# Designing a minibinder against immunity protein 44

The target is immunity protein 44 of a polymorphic toxin system from Bacteroidota.

Target sequence: MIGYYLNTGDEQGSEMFSPYVWGDSGLGQLIKRRTSGKSYGSDLDLLLIKFYIEGKFSSYLPLEPKLGNYTSRSKDIGIDIAVTKELFHSRNEFERREFVVDSTLNAVELIRDKLKKKKLNIDFDALISDLNEISADYLKKKEPYGI

Starting binder: MSKAKKGLRILRDLGLSDSEIEKVKDVIKEFAKEFKKAKDKKAKAKVIVKFVLKVVKKLGLPDDEARLIKRKALHYIEDNYPGFKEELADEFGL

Predicted complex (target, then binder):
Amino acid sequence: MIGYYLNTGDEQGSEMFSPYVWGDSGLGQLIKRRTSGKSYGSDLDLLLIKFYIEGKFSSYLPLEPKLGNYTSRSKDIGIDIAVTKELFHSRNEFERREFVVDSTLNAVELIRDKLKKKKLNIDFDALISDLNEISADYLKKKEPYGI
Amino acid sequence: MSKAKKGLRILRDLGLSDSEIEKVKDVIKEFAKEFKKAKDKKAKAKVIVKFVLKVVKKLGLPDDEARLIKRKALHYIEDNYPGFKEELADEFGL
């Protein structure tokens, strides 16, 4: 399973950020529909990309994507991504979609690099290929909510 | 801030669509009442877990989607109500 987690800390962050990722036309929804029922290897059960919005967590948020946890028992992979309100606010609507896409692809690259020594049965080529295809379709939309 | 808006924000943050959220407005209203009654952090965390479970059940999500949302709810609890994740996971079989 591939998913997104957002910790906005307040209503402004939720309203500003959520339409680009979790709305009916958001990237998270498109990924959910396009990857439903797919397996990316026997050692990956959940990939969770976690956005932490500045405010509640700003004093200890990482400046770059960080591998959170991998547990061999549950086969869950989390990656933590710090987002400032200013970083997102300073972007136009298309640039915000690009930020979400780039954050997703960079997170998967980080996971591949950090986990390569563990020799896990994870089909990163299929995962990256699907995410690139889905992201290209997502970026073709001409408005922030999916038109 | 309205506690119904908090419930709506939690569901958005867990990745529910606008269409899915619309289908569970009654559950969000119930959450708002129960969350307001909860007197401490553990009780509030418990209300959130119960809320998510009711939403998953009402939407009739496929097993993999339901499991995904439940796992995200535990991440939400660890981030916002630290120290209660494992106890609540055990209590609710997550």
């Amino acid at each position: 399973m591939i998913g997104y987690y957002l910790n906005t800390g307040d209503e402004q962050g939720s309203e500003m950020f959520s339409p680009y990722v979790w709305g009916d036309s958001g990237l998270g929804q498109l990924i959910k529909r396009r990857t439903s029922g797919k397996s990316y290897g026997s050692d990956l059960d959940l990939l969770l990309i976690k956005f932490y919005i500045e405010g509640k967590f700003s004093s200890y948020l990482p400046l770059e994507p960080k591998l959170g946890n991998y547990t061999s028992r549950s086969k869950d992979i989390g990656i933590d991504i710090a987002v400032t309100k200013e970083l997102f606010h300073s972007r136009n609507e298309f640039e915000r979609r690009e930020f979400v896409v780039d954050s997703t692809l960079n997170a998967v690259e980080l996971i591949r690099d950090k986990l390569k020594k563990k020799k896990l049965n994870i089909d990163f080529d299929a995962l990256i290929s699907d995410l690139n295809e889905i992201s290209a379709d997502y970026l073709k939309k001409k408005e922030p909510y999916g038109i | 801030m309205s506690k119904a808006k908090k419930g709506l924000r939690i569901l958005r943050d867990l990745g529910l669509s606008d269409s899915e959220i619309e289908k569970v407005k009654d559950v969000i209203k119930e959450f708002a009442k129960e969350f307001k009654k909860a007197k401490d952090k553990k009780a509030k965390a418990k209300v959130i877990v119960k809320f998510v479970l009711k939403v998953v059940k009402k939407l009739g999500l496929p097993d993999d989607e339901a499991r995904l949302i439940k796992r995200k709810a535990l991440h939400y609890i660890e981030d916002n109500y630290p120290g209660f994740k494992e106890e609540l996971a055990d209590e609710f079989g997550l």

All structures and outcomes here are computed predictions about the interface, not measurements.

## Binder helices 1 and 2, and the far end of helix 4

The predicted binding call for Arg12 to Asn with Ser19 to Arg is essentially no change. Arg12 only grazes the target, whereas Asn12 hydrogen-bonds to target Ser18. Position 19 gives up its hydrogen bond to target Asp24, so gain and loss may cancel. The starting design remains the running best.

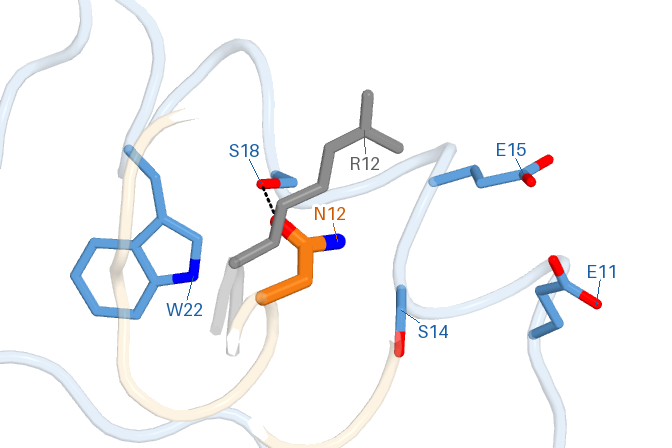
Arg12 to Asn (old side chain gray, new orange) near target Ser14, Glu15 and Ser18 (blue). Only one of the repeated predictions is pictured each time, with dashes for its possible hydrogen bonds; some don't hold up in repeat predictions, and the text doesn't count them.

In the variant with Arg12 to Trp, Ser19 to Asn and Asp79 to Gln, the binder's modelled hold is weaker. Asp79 normally hydrogen-bonds to target Tyr5, Asn7 and Tyr52, a network that a longer, neutral amide might disrupt. The variant cannot be placed reliably on the target, however, so the cause stays open.

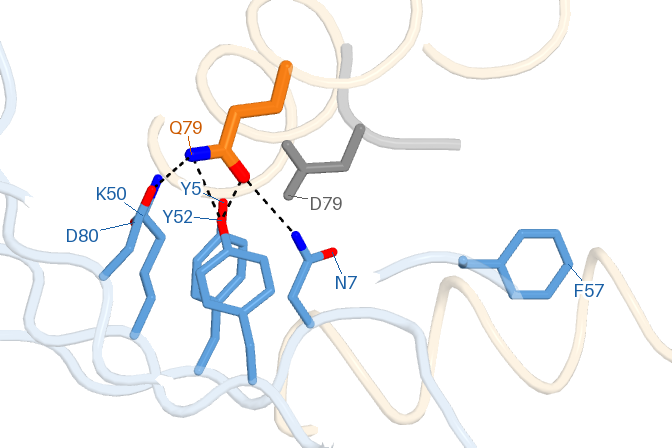
Asp79 to Gln beside target Tyr5, Asn7 and Tyr52.

For the binder carrying Asp13 to Ser and Asp18 to Glu, predicted association is on par with the running best. Ser13 loses the aspartate's hydrogen bonds to target Leu6 and Thr8. Glu18 may compensate by settling against target Asp24 with a backbone hydrogen bond. Neither replacement is kept.

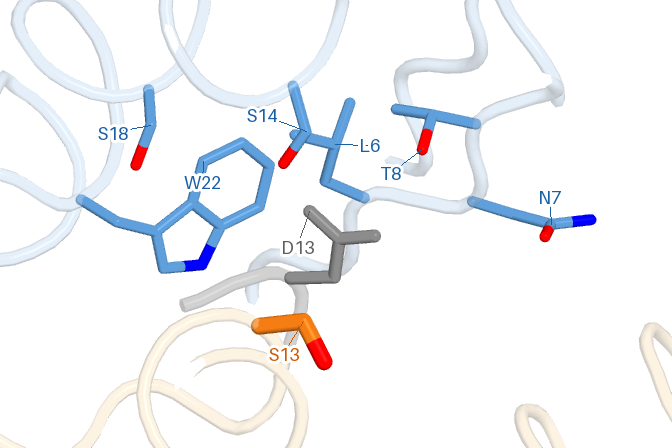
Asp13 to Ser near target Leu6, Thr8 and Trp22.

## Binder helix 4 and the target's strands

With Arg67 to Lys and Lys72 to Gly, the binder is expected to bind more strongly, and both replacements are carried forward. Position 67 loses its contact with target Met1 and its salt bridge to Asp45. Gly72 merely brushes target Tyr5, where lysine lay against Tyr5 and Leu48 and bonded to the Tyr4 backbone.

These losses do not explain a gain. Removing the long side chain may let the binder settle differently, since its Arg12 and Asp13 now both engage target Ser18.

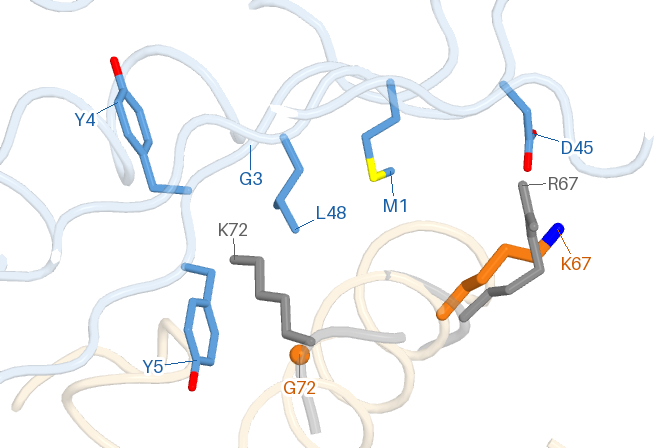
Arg67 to Lys and Lys72 to Gly with target Met1, Tyr5, Asp45 and Leu48.

Let's talk about Gly7 to Met, Phe51 to Leu and Glu65 to Asp. Together they help predicted binding greatly, giving a new running best. Glu65 was by now only resting against target Lys32, and the shorter aspartate restores a salt bridge. The binder's Lys67 also reaches target Met1, and its His75 gains a backbone hydrogen bond to target Tyr5. Positions 7 and 51 make no lasting target contact but could adjust the fold, so the credit cannot be assigned.

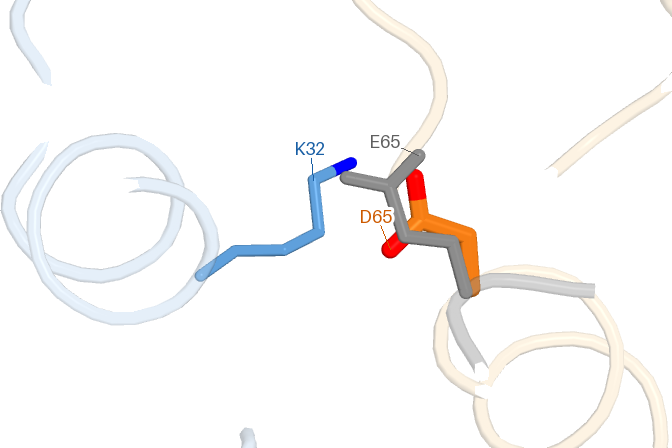
Glu65 to Asp beside target Lys32.

## Binder helix 1, the following loop and helix 4

After Arg9 to His and His75 to Met, the binder is predicted to bind more loosely. Position 9 shifts from target Asp10 toward Glu11 and Glu15, while Met75 keeps the histidine's contacts with target Tyr5, Leu48 and Lys50. A mostly neutral His9 may suit its acidic surroundings less well than arginine does.

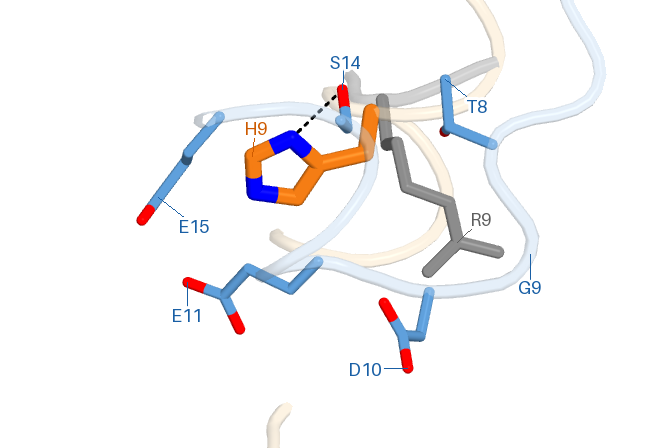
Arg9 to His near target Asp10, Glu11, Ser14 and Glu15.

The computed call for Gly15 to Leu with Asp64 to Gln is a large loss. Leu15 leans on target Trp22, but the glycine's backbone hydrogen bond to target Gln29 disappears. Gln64 trades contact with target Met1 for hydrogen bonds to Ser36 and Gly37. Glycine permits backbone shapes that other residues resist, so leucine may distort the loop.

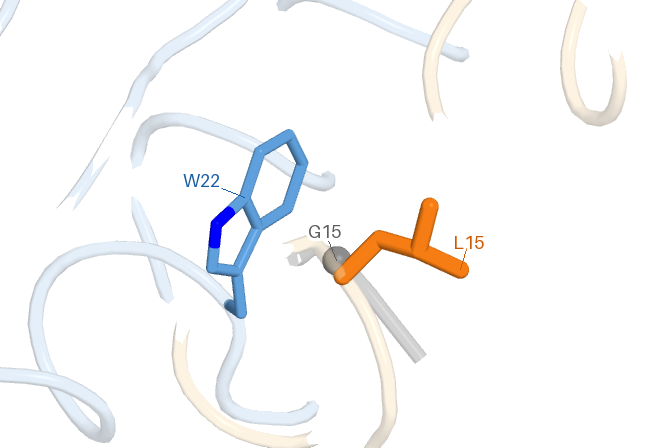
Gly15 to Leu beside target Trp22.

In the variant with Arg9 to Lys and Ile10 to Val, the predicted hold is stronger, and this becomes the running best. Lys9 keeps the positive charge and the contacts with target Asp10 and Ser14. It also reaches target Glu11 and hydrogen-bonds to Thr8 and the Gly9 backbone. That fit plausibly helps, although Val10, which like isoleucine has no stable target contact, could contribute indirectly.

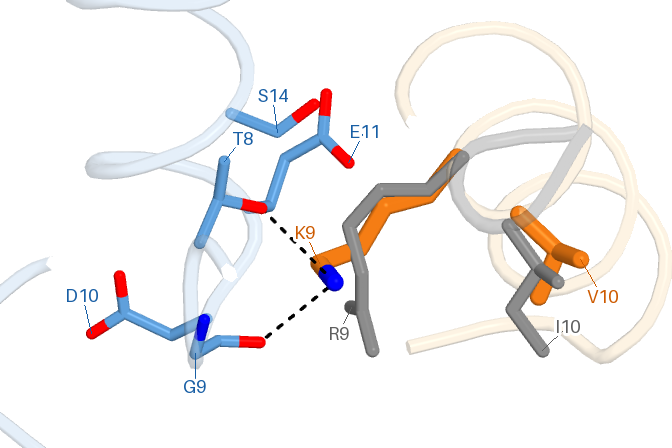
Arg9 to Lys and Ile10 to Val with target Thr8, Gly9, Asp10 and Glu11.

## Around target Tyr5 and Trp22

Given Leu14 to Lys and Lys67 to Ala, the binder is expected to bind far less strongly. Lys14 still meets target Tyr5, but brings a charge where leucine offered a nonpolar surface. Ala67 still touches target Met1, but cannot form the salt bridge that Lys67 makes with target Asp45 in the running best. Either change could be costly.

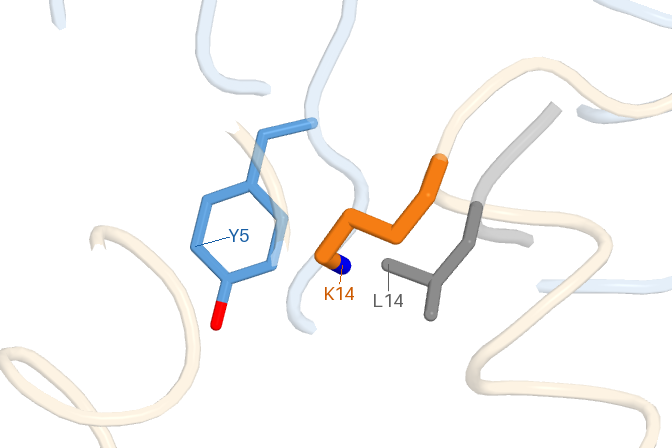
Leu14 to Lys beside target Tyr5.

Consider Leu68 to Ile with Tyr76 to Arg. The pair hurts modelled binding. Ile68 retains contact with target Gly3, Trp22 and Lys32 and adds Met1. Arg76 keeps the backbone hydrogen bond to target Tyr5 and now lies against that residue. These local contacts do not explain the decline, though the binder's Lys9 does lose its bond to target Gly9.

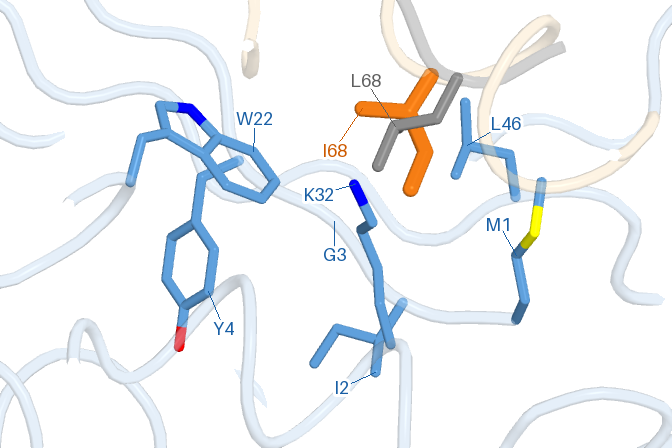
Leu68 to Ile among target Met1, Gly3, Trp22 and Lys32.

After Leu16 to Phe and His75 to Tyr, predicted binding is much looser. Phe16, like leucine, only skims target Trp22. Tyr75 leaves target Lys50 to reach Asn69 and hydrogen-bond to Asp76. Meanwhile the binder's Leu14 comes off target Tyr5, and its Lys67 loses the salt bridge to target Asp45. The larger rings may displace neighbouring parts of the interface.

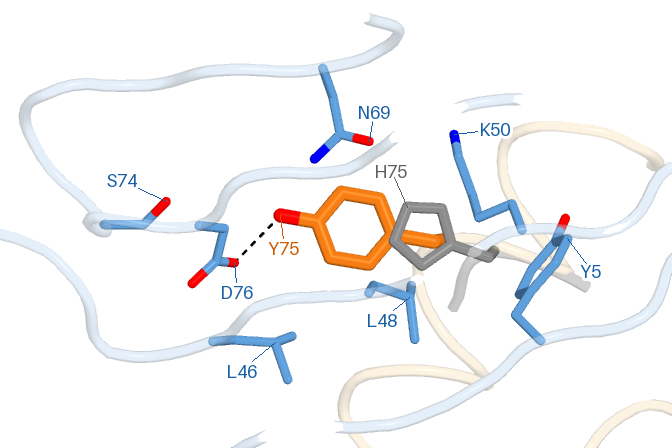
His75 to Tyr near target Tyr5, Leu48, Lys50, Asn69 and Asp76.

The predicted call for Gly15 to Trp with Asn80 to Met is a large loss. Trp15 spreads across target Gly3, Tyr4, Trp22 and Leu48, and Met80 meets target Phe57, which asparagine hardly reached. Yet the loop's bond to target Gln29 goes again, as do those from binder Lys9 to target Thr8 and Gly9. Both variants with bulk at position 15 fare badly, suggesting a need for glycine, although neither isolates it.

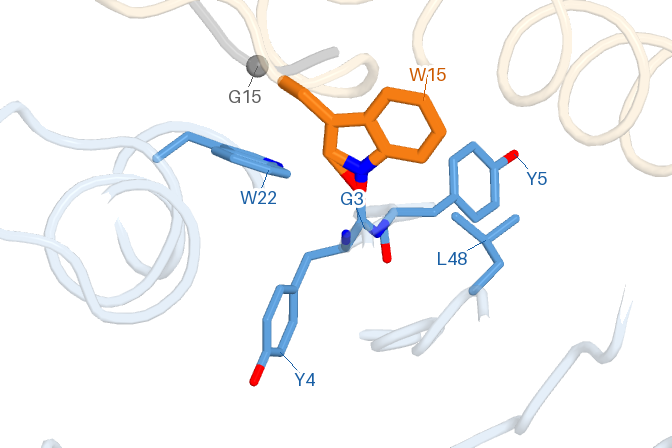
Gly15 to Trp among target Gly3, Tyr4, Trp22 and Leu48.

## Charged and polar contacts of binder helices 1 and 4

For the binder carrying Arg71 to Asp and Tyr76 to Arg, computed association is strongly disfavored relative to the running best. Position 71 stays against target Leu46, but its salt bridge with target Asp76 becomes a close approach of negative charges. Arg76 contacts target Tyr5 as in the earlier, milder loss, so repulsion at position 71 probably deepens the drop.

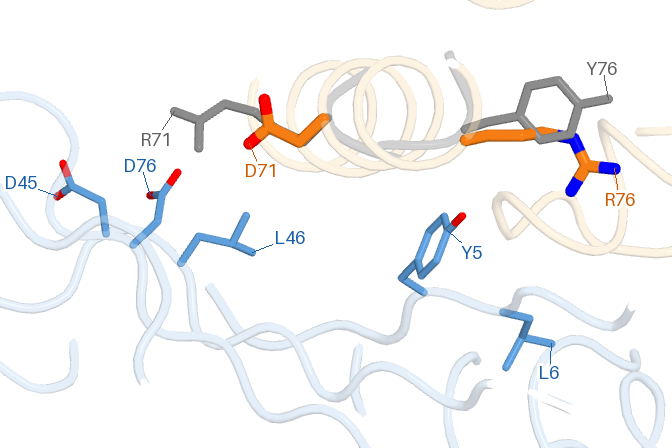
Arg71 to Asp and Tyr76 to Arg with target Tyr5, Leu46 and Asp76.

With Asp13 to Asn, Glu20 to Arg and Asp65 to Ala, the binder is expected to bind far less strongly. In the running best, Asp13 hydrogen-bonds to target Thr8, Ser14 and Ser18, Glu20 grazes target Gln29, and Asp65 pairs with target Lys32. Alanine cannot form that salt bridge, and asparagine may accept the hydroxyl hydrogen bonds less well. No dependable bound arrangement emerges to check either idea.

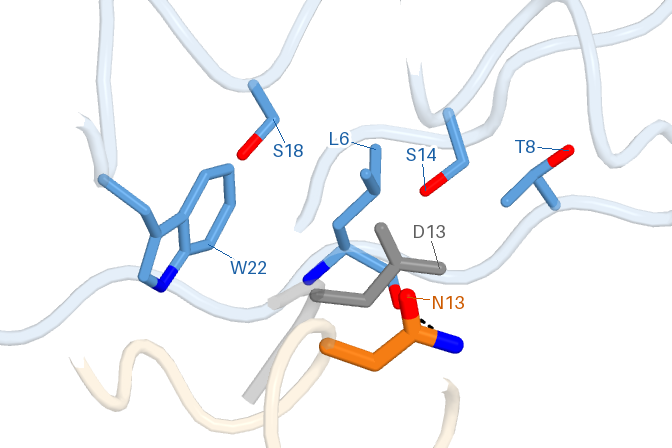
Asp13 to Asn near target Thr8, Ser14, Ser18 and Trp22.

Let's look at Asp65 to Ser, His75 to Asn and Tyr76 to Phe. Together they hurt predicted binding. Ser65 loses the salt bridge to target Lys32, and Asn75 hydrogen-bonds to target Lys50 but no longer covers Leu48. Phe76 keeps the backbone bond to target Tyr5 and rests against it. The missing charge pair and the smaller side chain at position 75 are both plausible causes.

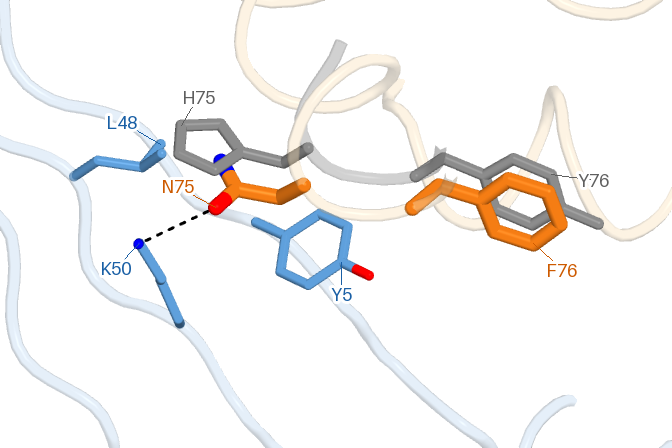
His75 to Asn and Tyr76 to Phe with target Tyr5, Leu48 and Lys50.

After Lys9 to Asp and Asp64 to Lys, the binder is predicted to bind much more loosely. Lys64 makes firmer contact with target Met1. Asp9, however, loses the hydrogen bonds to target Thr8 and Gly9 and puts a negative charge beside target Glu11, which also loses its salt bridge to binder Arg12. As with the His9 variant, the likely lesson is that this patch prefers a positive partner.

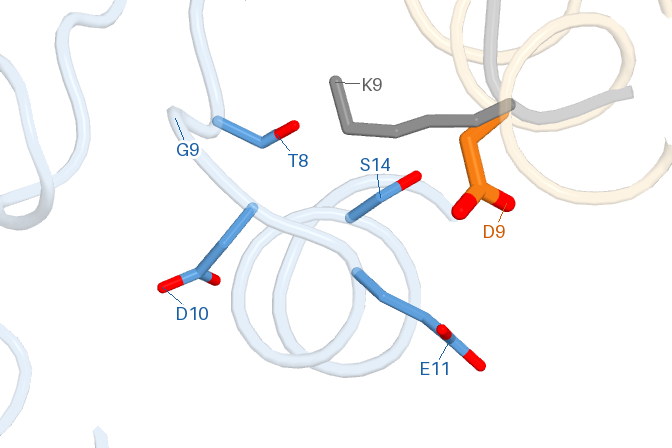
Lys9 to Asp near target Thr8, Gly9, Asp10 and Glu11.

## The whole interface

The best design overall carries Gly7 to Met, Arg9 to Lys, Ile10 to Val, Phe51 to Leu, Glu65 to Asp, Arg67 to Lys and Lys72 to Gly. Its predicted binding is far better than the starting design's, and its interface is modelled with confidence.

Final binder: MSKAKKMLKVLRDLGLSDSEIEKVKDVIKEFAKEFKKAKDKKAKAKVIVKLVLKVVKKLGLPDDDAKLIKRGALHYIEDNYPGFKEELADEFGL

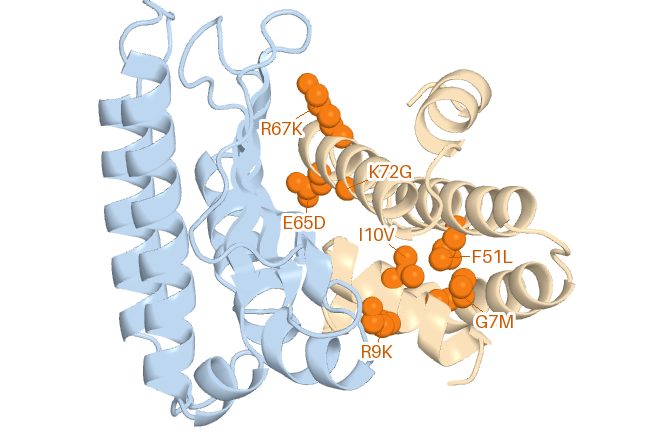
The final complex, with the target pale blue, the binder pale orange and side chains that differ from the start as orange spheres.

Every variant combines replacements, so preferences at single positions are inferences. On binder helix 1, the predictions favor Lys9 and Arg12 facing the acidic patch around target Glu11, and nonpolar Leu14 against target Tyr5. Binder Asp13 suits the target's nearby hydroxyl groups, although serine is tolerated in an early variant. In the loop, they favor Gly15, bonded through its backbone to target Gln29.

On binder helix 4, they favor complementary charges: Asp65 for target Lys32, Lys67 for target Asp45 and Arg71 for target Asp76. Binder Leu68 covers target Trp22, and position 72 can do without a side chain. The binder's His75, Tyr76 backbone and Asp79 gather around target Tyr5.

The predictions argue against acids at binder positions 9 and 71, bulk at 15, a charge at 14, removing the acid at 65 and replacing His75. They also warn against larger side chains that win new contacts while displacing existing ones.